A surface that mixes opposite charges with small greasy patches is an awkward thing to bind. Charged side chains have to give up water to pair, and a group that suits one spot can be repelled by the next. This site on isopentenyl-diphosphate Delta-isomerase posed that problem. Its loop ran from nonpolar P94 and V95 into acidic E96 and E97, with E99 on the adjoining strand, while a nearby helix displayed D81, R84 and R85.

The target sequence: MSNRAIEHVVLLDANHQQIGIMDKSQVHTAHTPLHLAFSCYVFNADGQLLVTRRATSKVAWPGVWTNSVCGHPQQGEAMADAVRRRCLYEMGLPVEEVELVTDNFQYREVDASGIVENEYCPIFRAFSDATPAPRASEVMDYQWVDLEALYQGADAAPWAFSPWMVKQLALLRTLEHFTPATQPVQVG

The starting design, a 67-residue minibinder: MTPTQQIVVTSSARLEDARAELERLEREGASPEAVERQRKRVNRRAMALDYYIKLAASEERARRRAQ

Structure prediction before any mutation:
């Protein structure tokens, strides 16, 4: 039979060392153990940030506006490869210039139905000039937004967004290298 | 050509564009900071291309298994 890895999440101890894996379909409960994730913020050539609305079929935070892509690295998978894999899967987006912005983010949140997220969640940025083609089972809507407008929206109405994005934006806006550099004018 | 194969073609072209820009910056005596920024961009595009080449190859093997 195939050598394909079983879809899973990587479980972590308090020092972020791997202590096991768990079937992805069983991880999100009222008692979700700490596990490895990532968040990615995708920018386009105009410096706009991709925000997405989670599909109503998602177990956790259905229908909620959030960052571009989140996901769960598989055991042995490089973090940047996990970012590329999920961006392509969820949004049809080939991404480039995948960069770790910070590995200093961990959160635990409970959604309206009692589902817990409990993640060590390094934050990446990436770049794409492709047109998103969202996968309906993952994403029901998207928008390219001005980053400063998003900061103001999250400040004014934090309950309108995923709690991890609100917390991540508060951290990211303090980091010098999160915002893309201005691109030179290019012909052809 | 599959969607992944099209991504490989596009990614390859973007890598070549980045390499050409690096050569231009070096030829024109751009600052060390500008050159280093462009070298990092070349490296990141090369890593992306490598990923999509491997993905395309994996998809081809899966298609052959389904025959």
């Amino acid at each position: 039979m195939s050598n394909r890895a079983i879809e899973h999440v990587v479980l972590l101890d308090a020092n972020h060392q791997q202590i096991g894996i768990m079937d992805k379909s069983q991880v999100h409960t009222a008692h979700t153990p700490l596990h490895l994730a990532f968040s990615c913020y995708v920018f386009n050539a105009d410096g706009q940030l991709l925000v997405t609305r989670r599909a109503t079929s998602k177990v956790a935070w259905p229908g909620v506006w959030t960052n571009s892509v989140c996901g769960h690295p598989q055991q042995g998978e490089a973090m940047a490869d996990a970012v590329r894999r999920r961006c392509l899967y969820e949004m049809g987006l080939p991404v480039e210039e995948v960069e770790l912005v910070t590995d200093n983010f961990q959160y635990r949140e409970v959604d309206a139905s009692g589902i817990v997220e409990n993640e060590y969640c390094p934050i990446f940025r990436a770049f794409s000039d492709a047109t998103p083609a969202p996968r309906a089972s993952e994403v029901m809507d998207y928008q390219w937004v001005d980053l400063e407008a998003l900061y103001q929206g999250a400040d004014a109405a934090p309950w309108a967004f995923s709690p991890w994005m609100v917390k991540q934006l508060a951290l990211l806006r303090t980091l010098e290298h999160f915002t893309p550099a201005t691109q030179p004018v290019q012909v052809g | 050509m599959t969607p992944t194969q099209q991504i490989v073609v596009t990614s390859s072209a973007r890598l070549e564009d980045a390499r050409a820009e690096l050569e231009r910056l070096e030829r024109e005596g751009a600052s060390p900071e500008a050159v280093e920024r462009q070298r990092k961009r070349v490296n990141r595009r090369a890593m992306a291309l490598d990923y999509y080449i491997k993905l395309a190859a994996s998809e081809e093997r899966a298609r052959r298994r389904a025959q």

The binder faced the site with two helices. The first placed I7 against the target's P94 and R14 against E96, and the second supplied R41, R44, R45, Y51 and Y52. Every structure and every effect on binding described here came from computation, with no experiment behind it. Each mutant was built on the best design so far and compared with it.

## Mutant 1: R14→I/R44→N

The binder's R14 formed salt bridges with the target's E96 and D129, while R44 lay against E97 and paired with E99. Once both were replaced, predicted affinity was far lower, and the model could not place the binder reliably. Losing positive charge beside so many carboxylates was a plausible cause, though the two substitutions could not be judged separately.

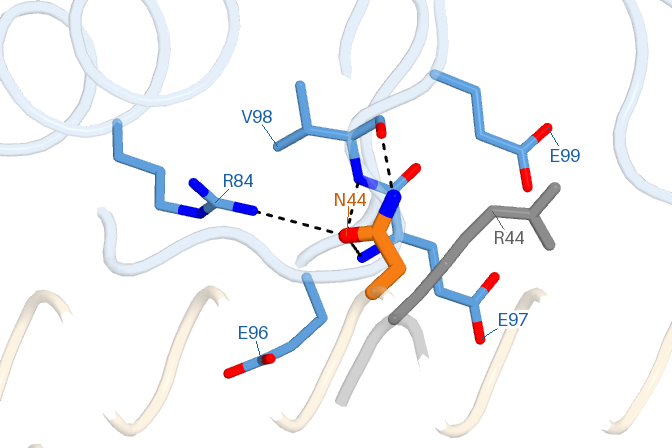
R44→N near the target's R84, E96, E97, V98 and E99, with the old side chain in gray, the new one in orange and target residues in blue. Each close-up shows one of several predicted models, with close polar atoms joined by dashes; a bond that most other predictions lack is treated as absent in the text.

## Mutant 2: R14→F/R44→I

The same two arginines, partners of E96, D129 and E99, were exchanged for hydrophobic residues. When these went into the binder, computed affinity fell sharply, and no trustworthy bound structure emerged. Nonpolar side chains probably offered little to acidic groups that need water or a polar partner.

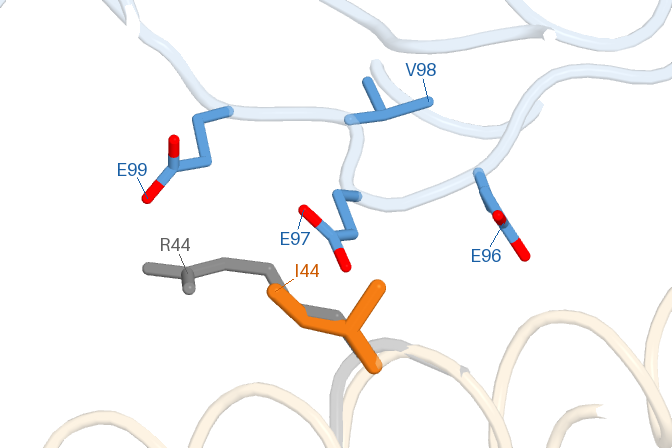
R44→I laid onto the earlier design's pose, with the target's E96, E97, V98 and E99.

## Mutant 3: A48→S

A48, on the binder's second helix, only grazed the target's R84, V95 and E96. The serine variant's predicted affinity decreased. S48 hydrogen-bonded to R84 and rested against E96, so the contacts alone did not explain the loss. Perhaps the new bond failed to repay the cost of taking a hydroxyl out of water.

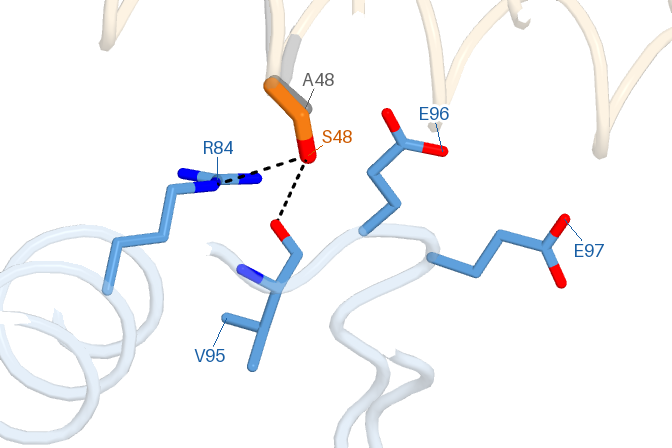
A48→S with the target's R84, V95, E96 and E97.

## Mutant 4: R45→K/Y52→L

The binder's R45 made a salt bridge with E97. Y52 covered the target's P94 and hydrogen-bonded to the backbone of V95. With lysine and leucine in their places, modelled affinity was much lower and the binding mode became uncertain. Lysine kept the charge, whereas leucine lacked both the ring and the hydroxyl, making Y52→L the likelier but unproven cause.

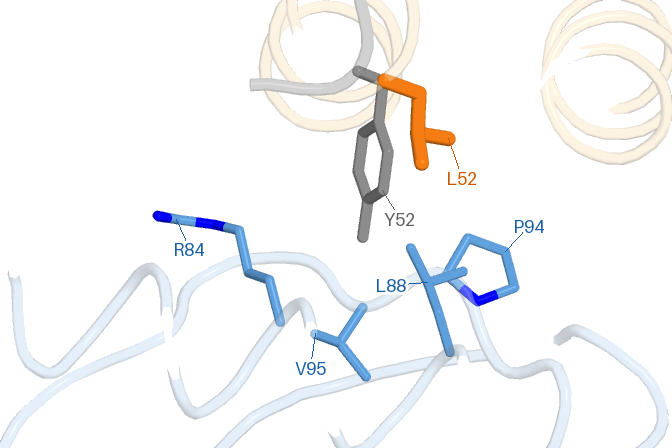
Y52→L with the target's R84, L88, P94 and V95.

## Mutant 5: R41→N

R41, on the second helix, leaned against the target's E97 and formed a salt bridge with it. Putting asparagine there made predicted affinity drop steeply, leaving no dependable model of the complex. This single substitution suggested that polarity was not enough, and that the position needed arginine's charge, its reach or both.

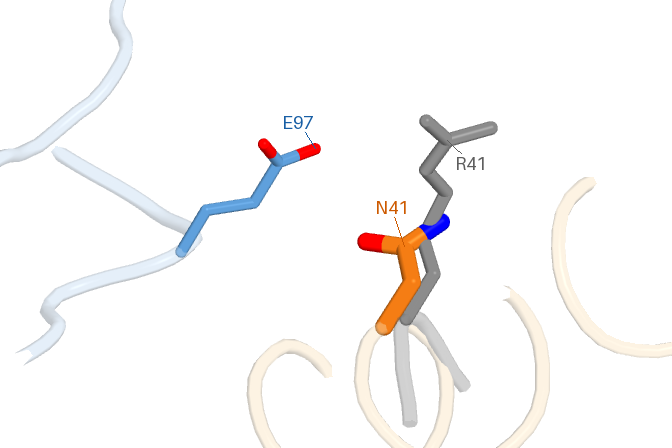
R41→N with the target's E97.

## Mutant 6: A48→E

Here the small alanine that brushed R84, V95 and E96 became a glutamate. The variant's computed affinity decreased greatly, and the binder found no convincing placement. Although the target's R84 was a possible partner, the longer side chain may have been crowded, with its charge uncomfortably close to E96.

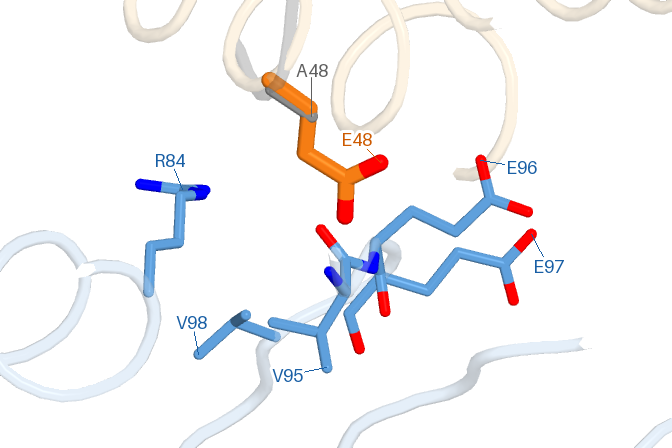
A48→E laid onto the earlier design's pose, with the target's R84, V95, E96, E97 and V98.

## Mutant 7: T2→S/R14→H

T2 sat in a loop at the binder's N-terminus with no lasting target contact, and R14 bridged to E96 and D129. Once both substitutions were in, predicted affinity was higher, and this became the best design so far. S2 also made no lasting contact. H14 lay against E96 and hydrogen-bonded to it, giving up the salt bridges. A compact polar ring may have suited that glutamate better than a long, flexible arginine, but neither substitution was tested alone.

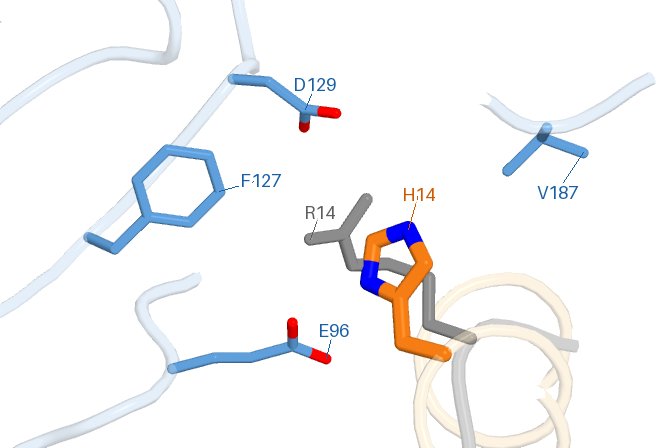
R14→H with the target's E96, F127, D129 and V187.

## Mutant 8: R44→F

In the design now carrying S2 and H14, R44 stretched along the target's E97 and E99 and formed salt bridges with both. When phenylalanine took its place, expected affinity fell a long way, and the complex could not be modelled with confidence. The ring supplied bulk but presumably left those carboxylates without a partner.

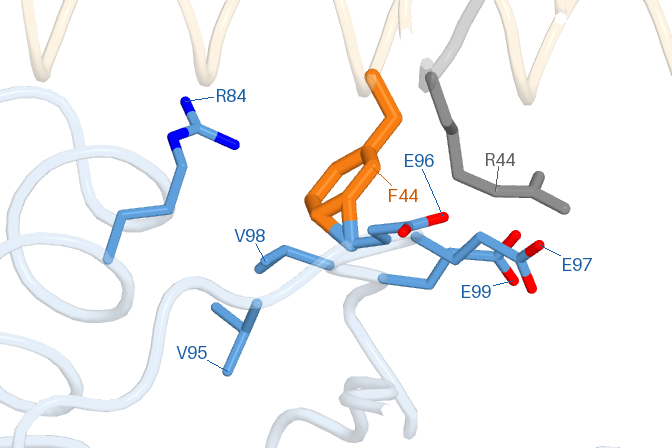
R44→F with the target's R84, V95, E96, E97, V98 and E99.

## Mutant 9: S11→L

S11, on the binder's first helix, donated a hydrogen bond to the target's E96. The leucine variant's predicted affinity decreased. L11 still touched E96, but could not hydrogen-bond to it. Trading a hydroxyl for hydrocarbon beside a charged group was the likely cost.

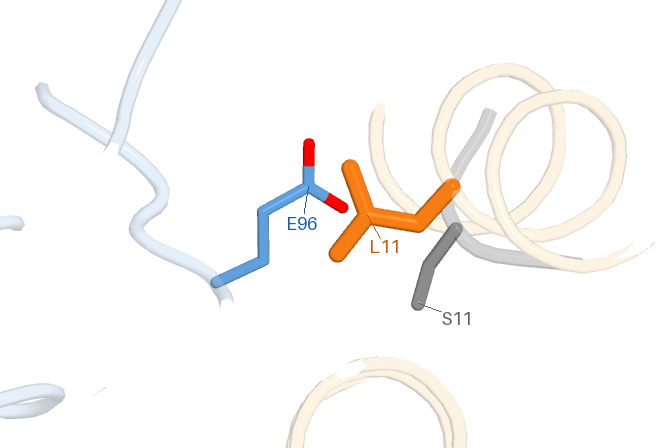
S11→L with the target's E96.

## Mutant 10: Y51→P

The binder's Y51 rested across D81, R84 and R85 on the target's helix. With proline there, computed affinity was far lower and no reliable bound arrangement appeared. Proline removed the broad aromatic surface, and because it cannot donate a backbone hydrogen bond, it may also have distorted the second helix.

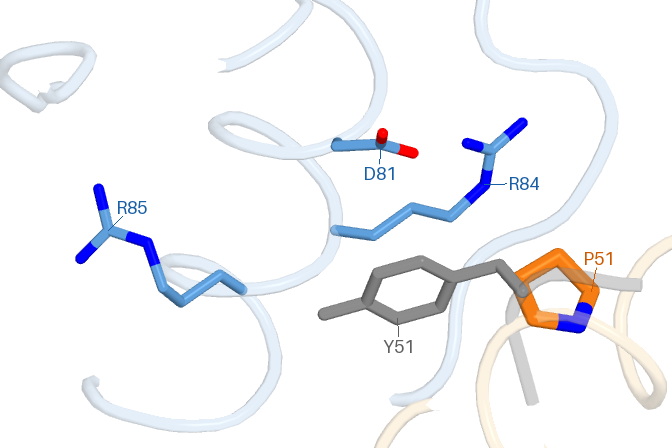
Y51→P with the target's D81, R84 and R85.

## Mutant 11: R45→K

The binder's R45, salt-bridged to E97, was now changed to lysine on its own. Predicted affinity held about level, and the design kept its arginine. K45 paired with both E96 and E97, suggesting that either positive side chain could serve. This also pointed more firmly to Y52→L as the trouble in mutant 4, although that mutant had a different parent.

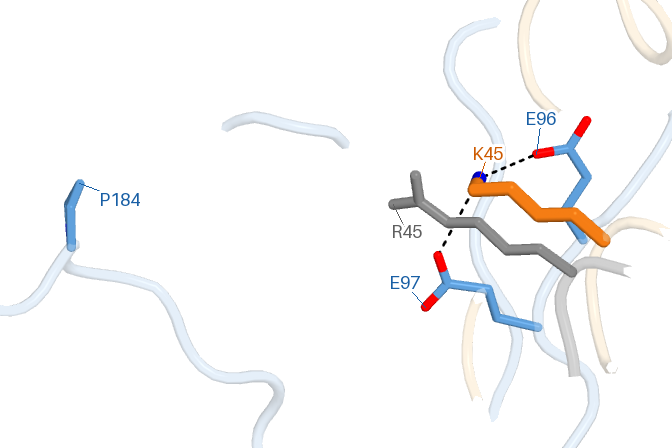
R45→K with the target's E96, E97 and P184.

## Mutant 12: R45→E/Y51→D

Acidic residues replaced both R45, the partner of E97, and Y51, which lay over D81, R84 and R85. The variant's modelled affinity decreased drastically, and its position on the target was unresolved. E45 would have faced a like charge, while D51 would have lost the ring's coverage and brought a carboxylate toward D81. Either could have been responsible.

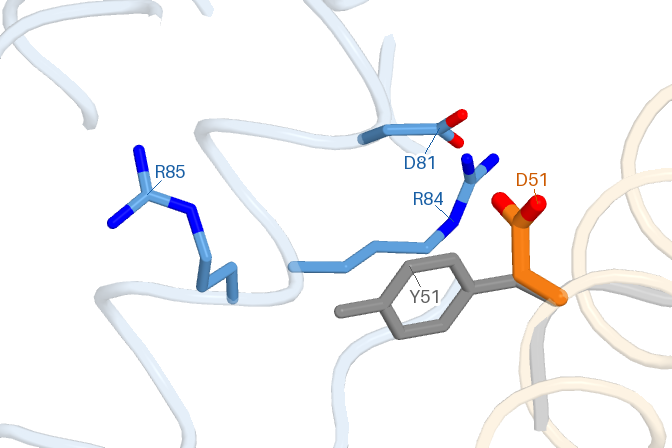
Y51→D laid onto the earlier design's pose, with the target's D81, R84 and R85.

## Mutant 13: A48→L

A48, in light contact with the target's R84, V95 and E96, was next exchanged for a larger hydrophobic residue. Once leucine was in, predicted affinity was much lower, with no credible docked structure. Serine, glutamate and leucine had now all done worse, the larger two by more. The alanine's light contact probably concealed a tight space.

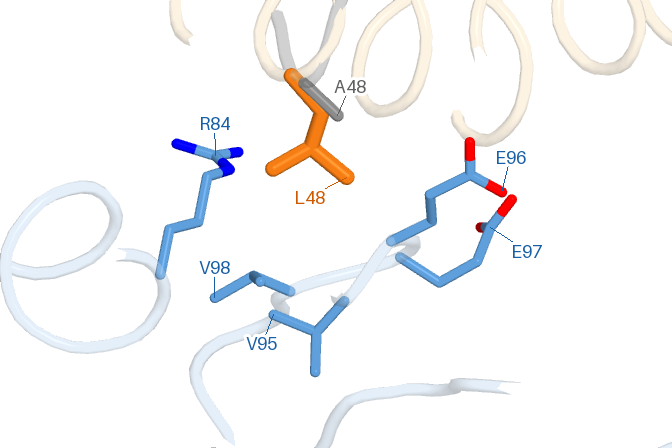
A48→L laid onto the earlier design's pose, with the target's R84, V95, E96, E97 and V98.

## Mutant 14: R44→E

This substitution reversed the charge of the binder arginine that paired with E97 and E99. When it went in, computed affinity plunged and the model settled on no clear binding mode. Repulsion was the natural inference. Since uncharged phenylalanine had also fared badly, simply losing the salt bridges may have been enough.

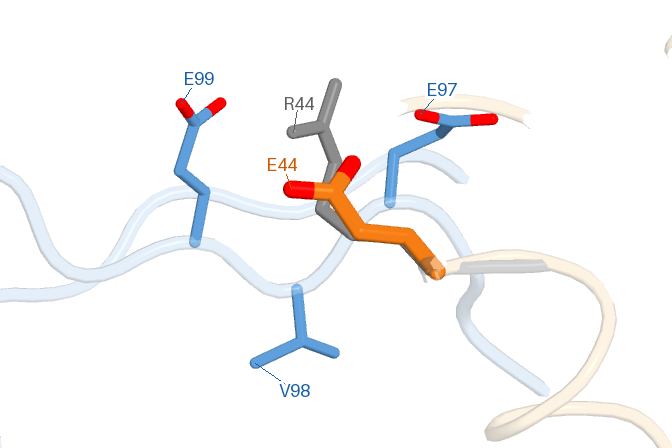
R44→E with the target's E97, V98 and E99.

## Mutant 15: R45→Y/A48→G

The binder's R45 paired with E97, and A48, a turn along the helix, skimmed R84, V95 and E96. The double variant's predicted affinity decreased severely, and its placement could not be trusted. Tyrosine removed a positive charge, while glycine removed a methyl group and tends to loosen helices. Their shares of the loss could not be separated.

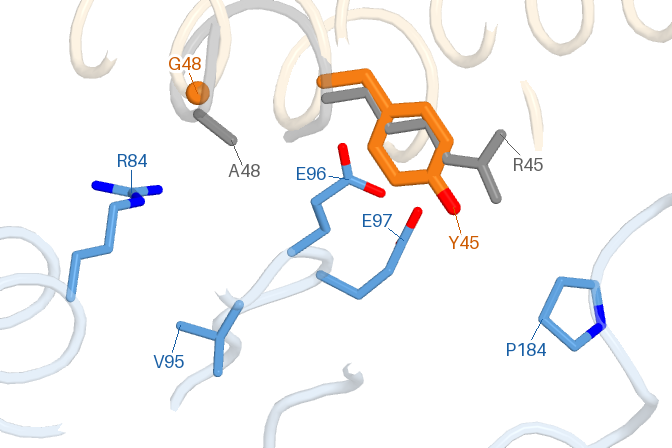
R45→Y/A48→G laid onto the earlier design's pose, with the target's R84, V95, E96, E97 and P184.

## Mutant 16: M47→E

M47, on the second helix, made only glancing contact with the target's R84. With glutamate there, predicted affinity was higher, and the substitution joined S2 and H14 in the best design so far. E47 formed a salt bridge with R84, which likely explained the gain. Glutamate had fared very differently at position 48, probably because that spot was tighter and also faced acidic E96.

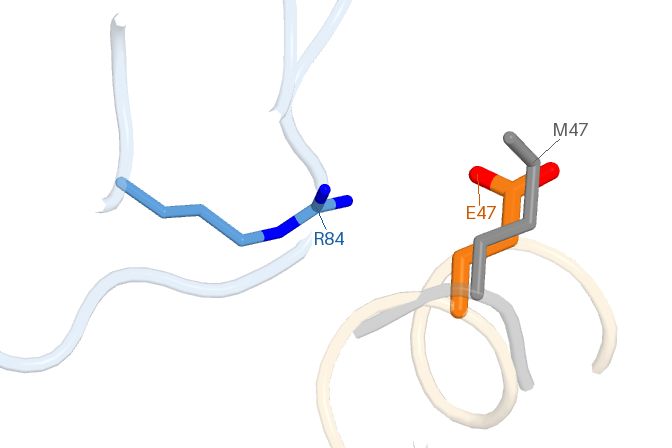
M47→E with the target's R84.

## Mutant 17: Y51→A

The binder's Y51, still spread over D81, R84 and R85, was trimmed to alanine. Expected affinity fell heavily, and the binder no longer had a well-defined position. Alanine is comfortable in helices, so the loss pointed to the tyrosine side chain itself. Its absence could also account for the proline and aspartate results.

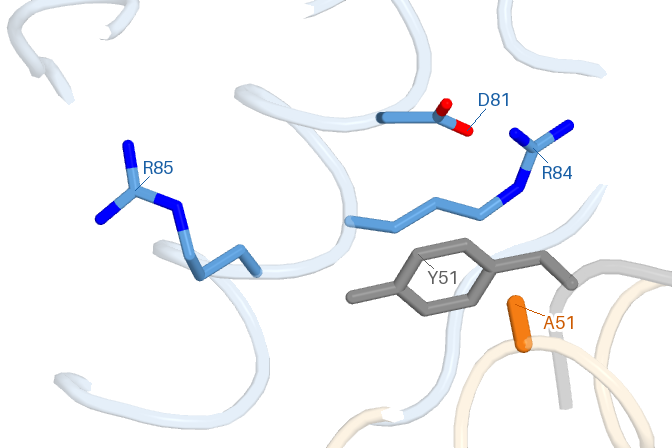
Y51→A with the target's D81, R84 and R85.

## What this target wants

The best design overall was mutant 16, carrying T2→S/R14→H/M47→E. Its predicted binding was far better than that of the starting design, and its interface was modelled with confidence.

The final sequence: MSPTQQIVVTSSAHLEDARAELERLEREGASPEAVERQRKRVNRRAEALDYYIKLAASEERARRRAQ

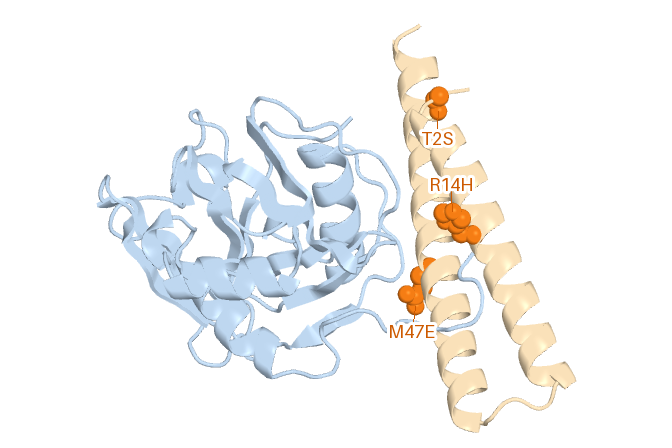
The final complex, with the target in pale blue, the binder in pale orange and the side chains that differ from the start as orange spheres.

The predictions favored matching charge locally. Facing the target's E97 and E99, the binder did best with arginine at 41 and 44, and either arginine or lysine at 45. Facing R84, it preferred glutamate at 47. Beside E96, the favored residues were compact hydrogen bonders, S11 and H14, though the histidine's benefit was seen only together with T2→S.

Shape mattered to the predictions too. They favored tyrosine at 51 across the target's helix, and nothing larger than alanine at 48. I7 and Y52 covered P94, with the tyrosine also bonding to the V95 backbone, but I7 was never varied and Y52 changed only in a pair. The things to avoid were hydrophobic or acidic replacements for the binder's partners of the target glutamates, extra bulk at 48, and the loss of the ring at 51.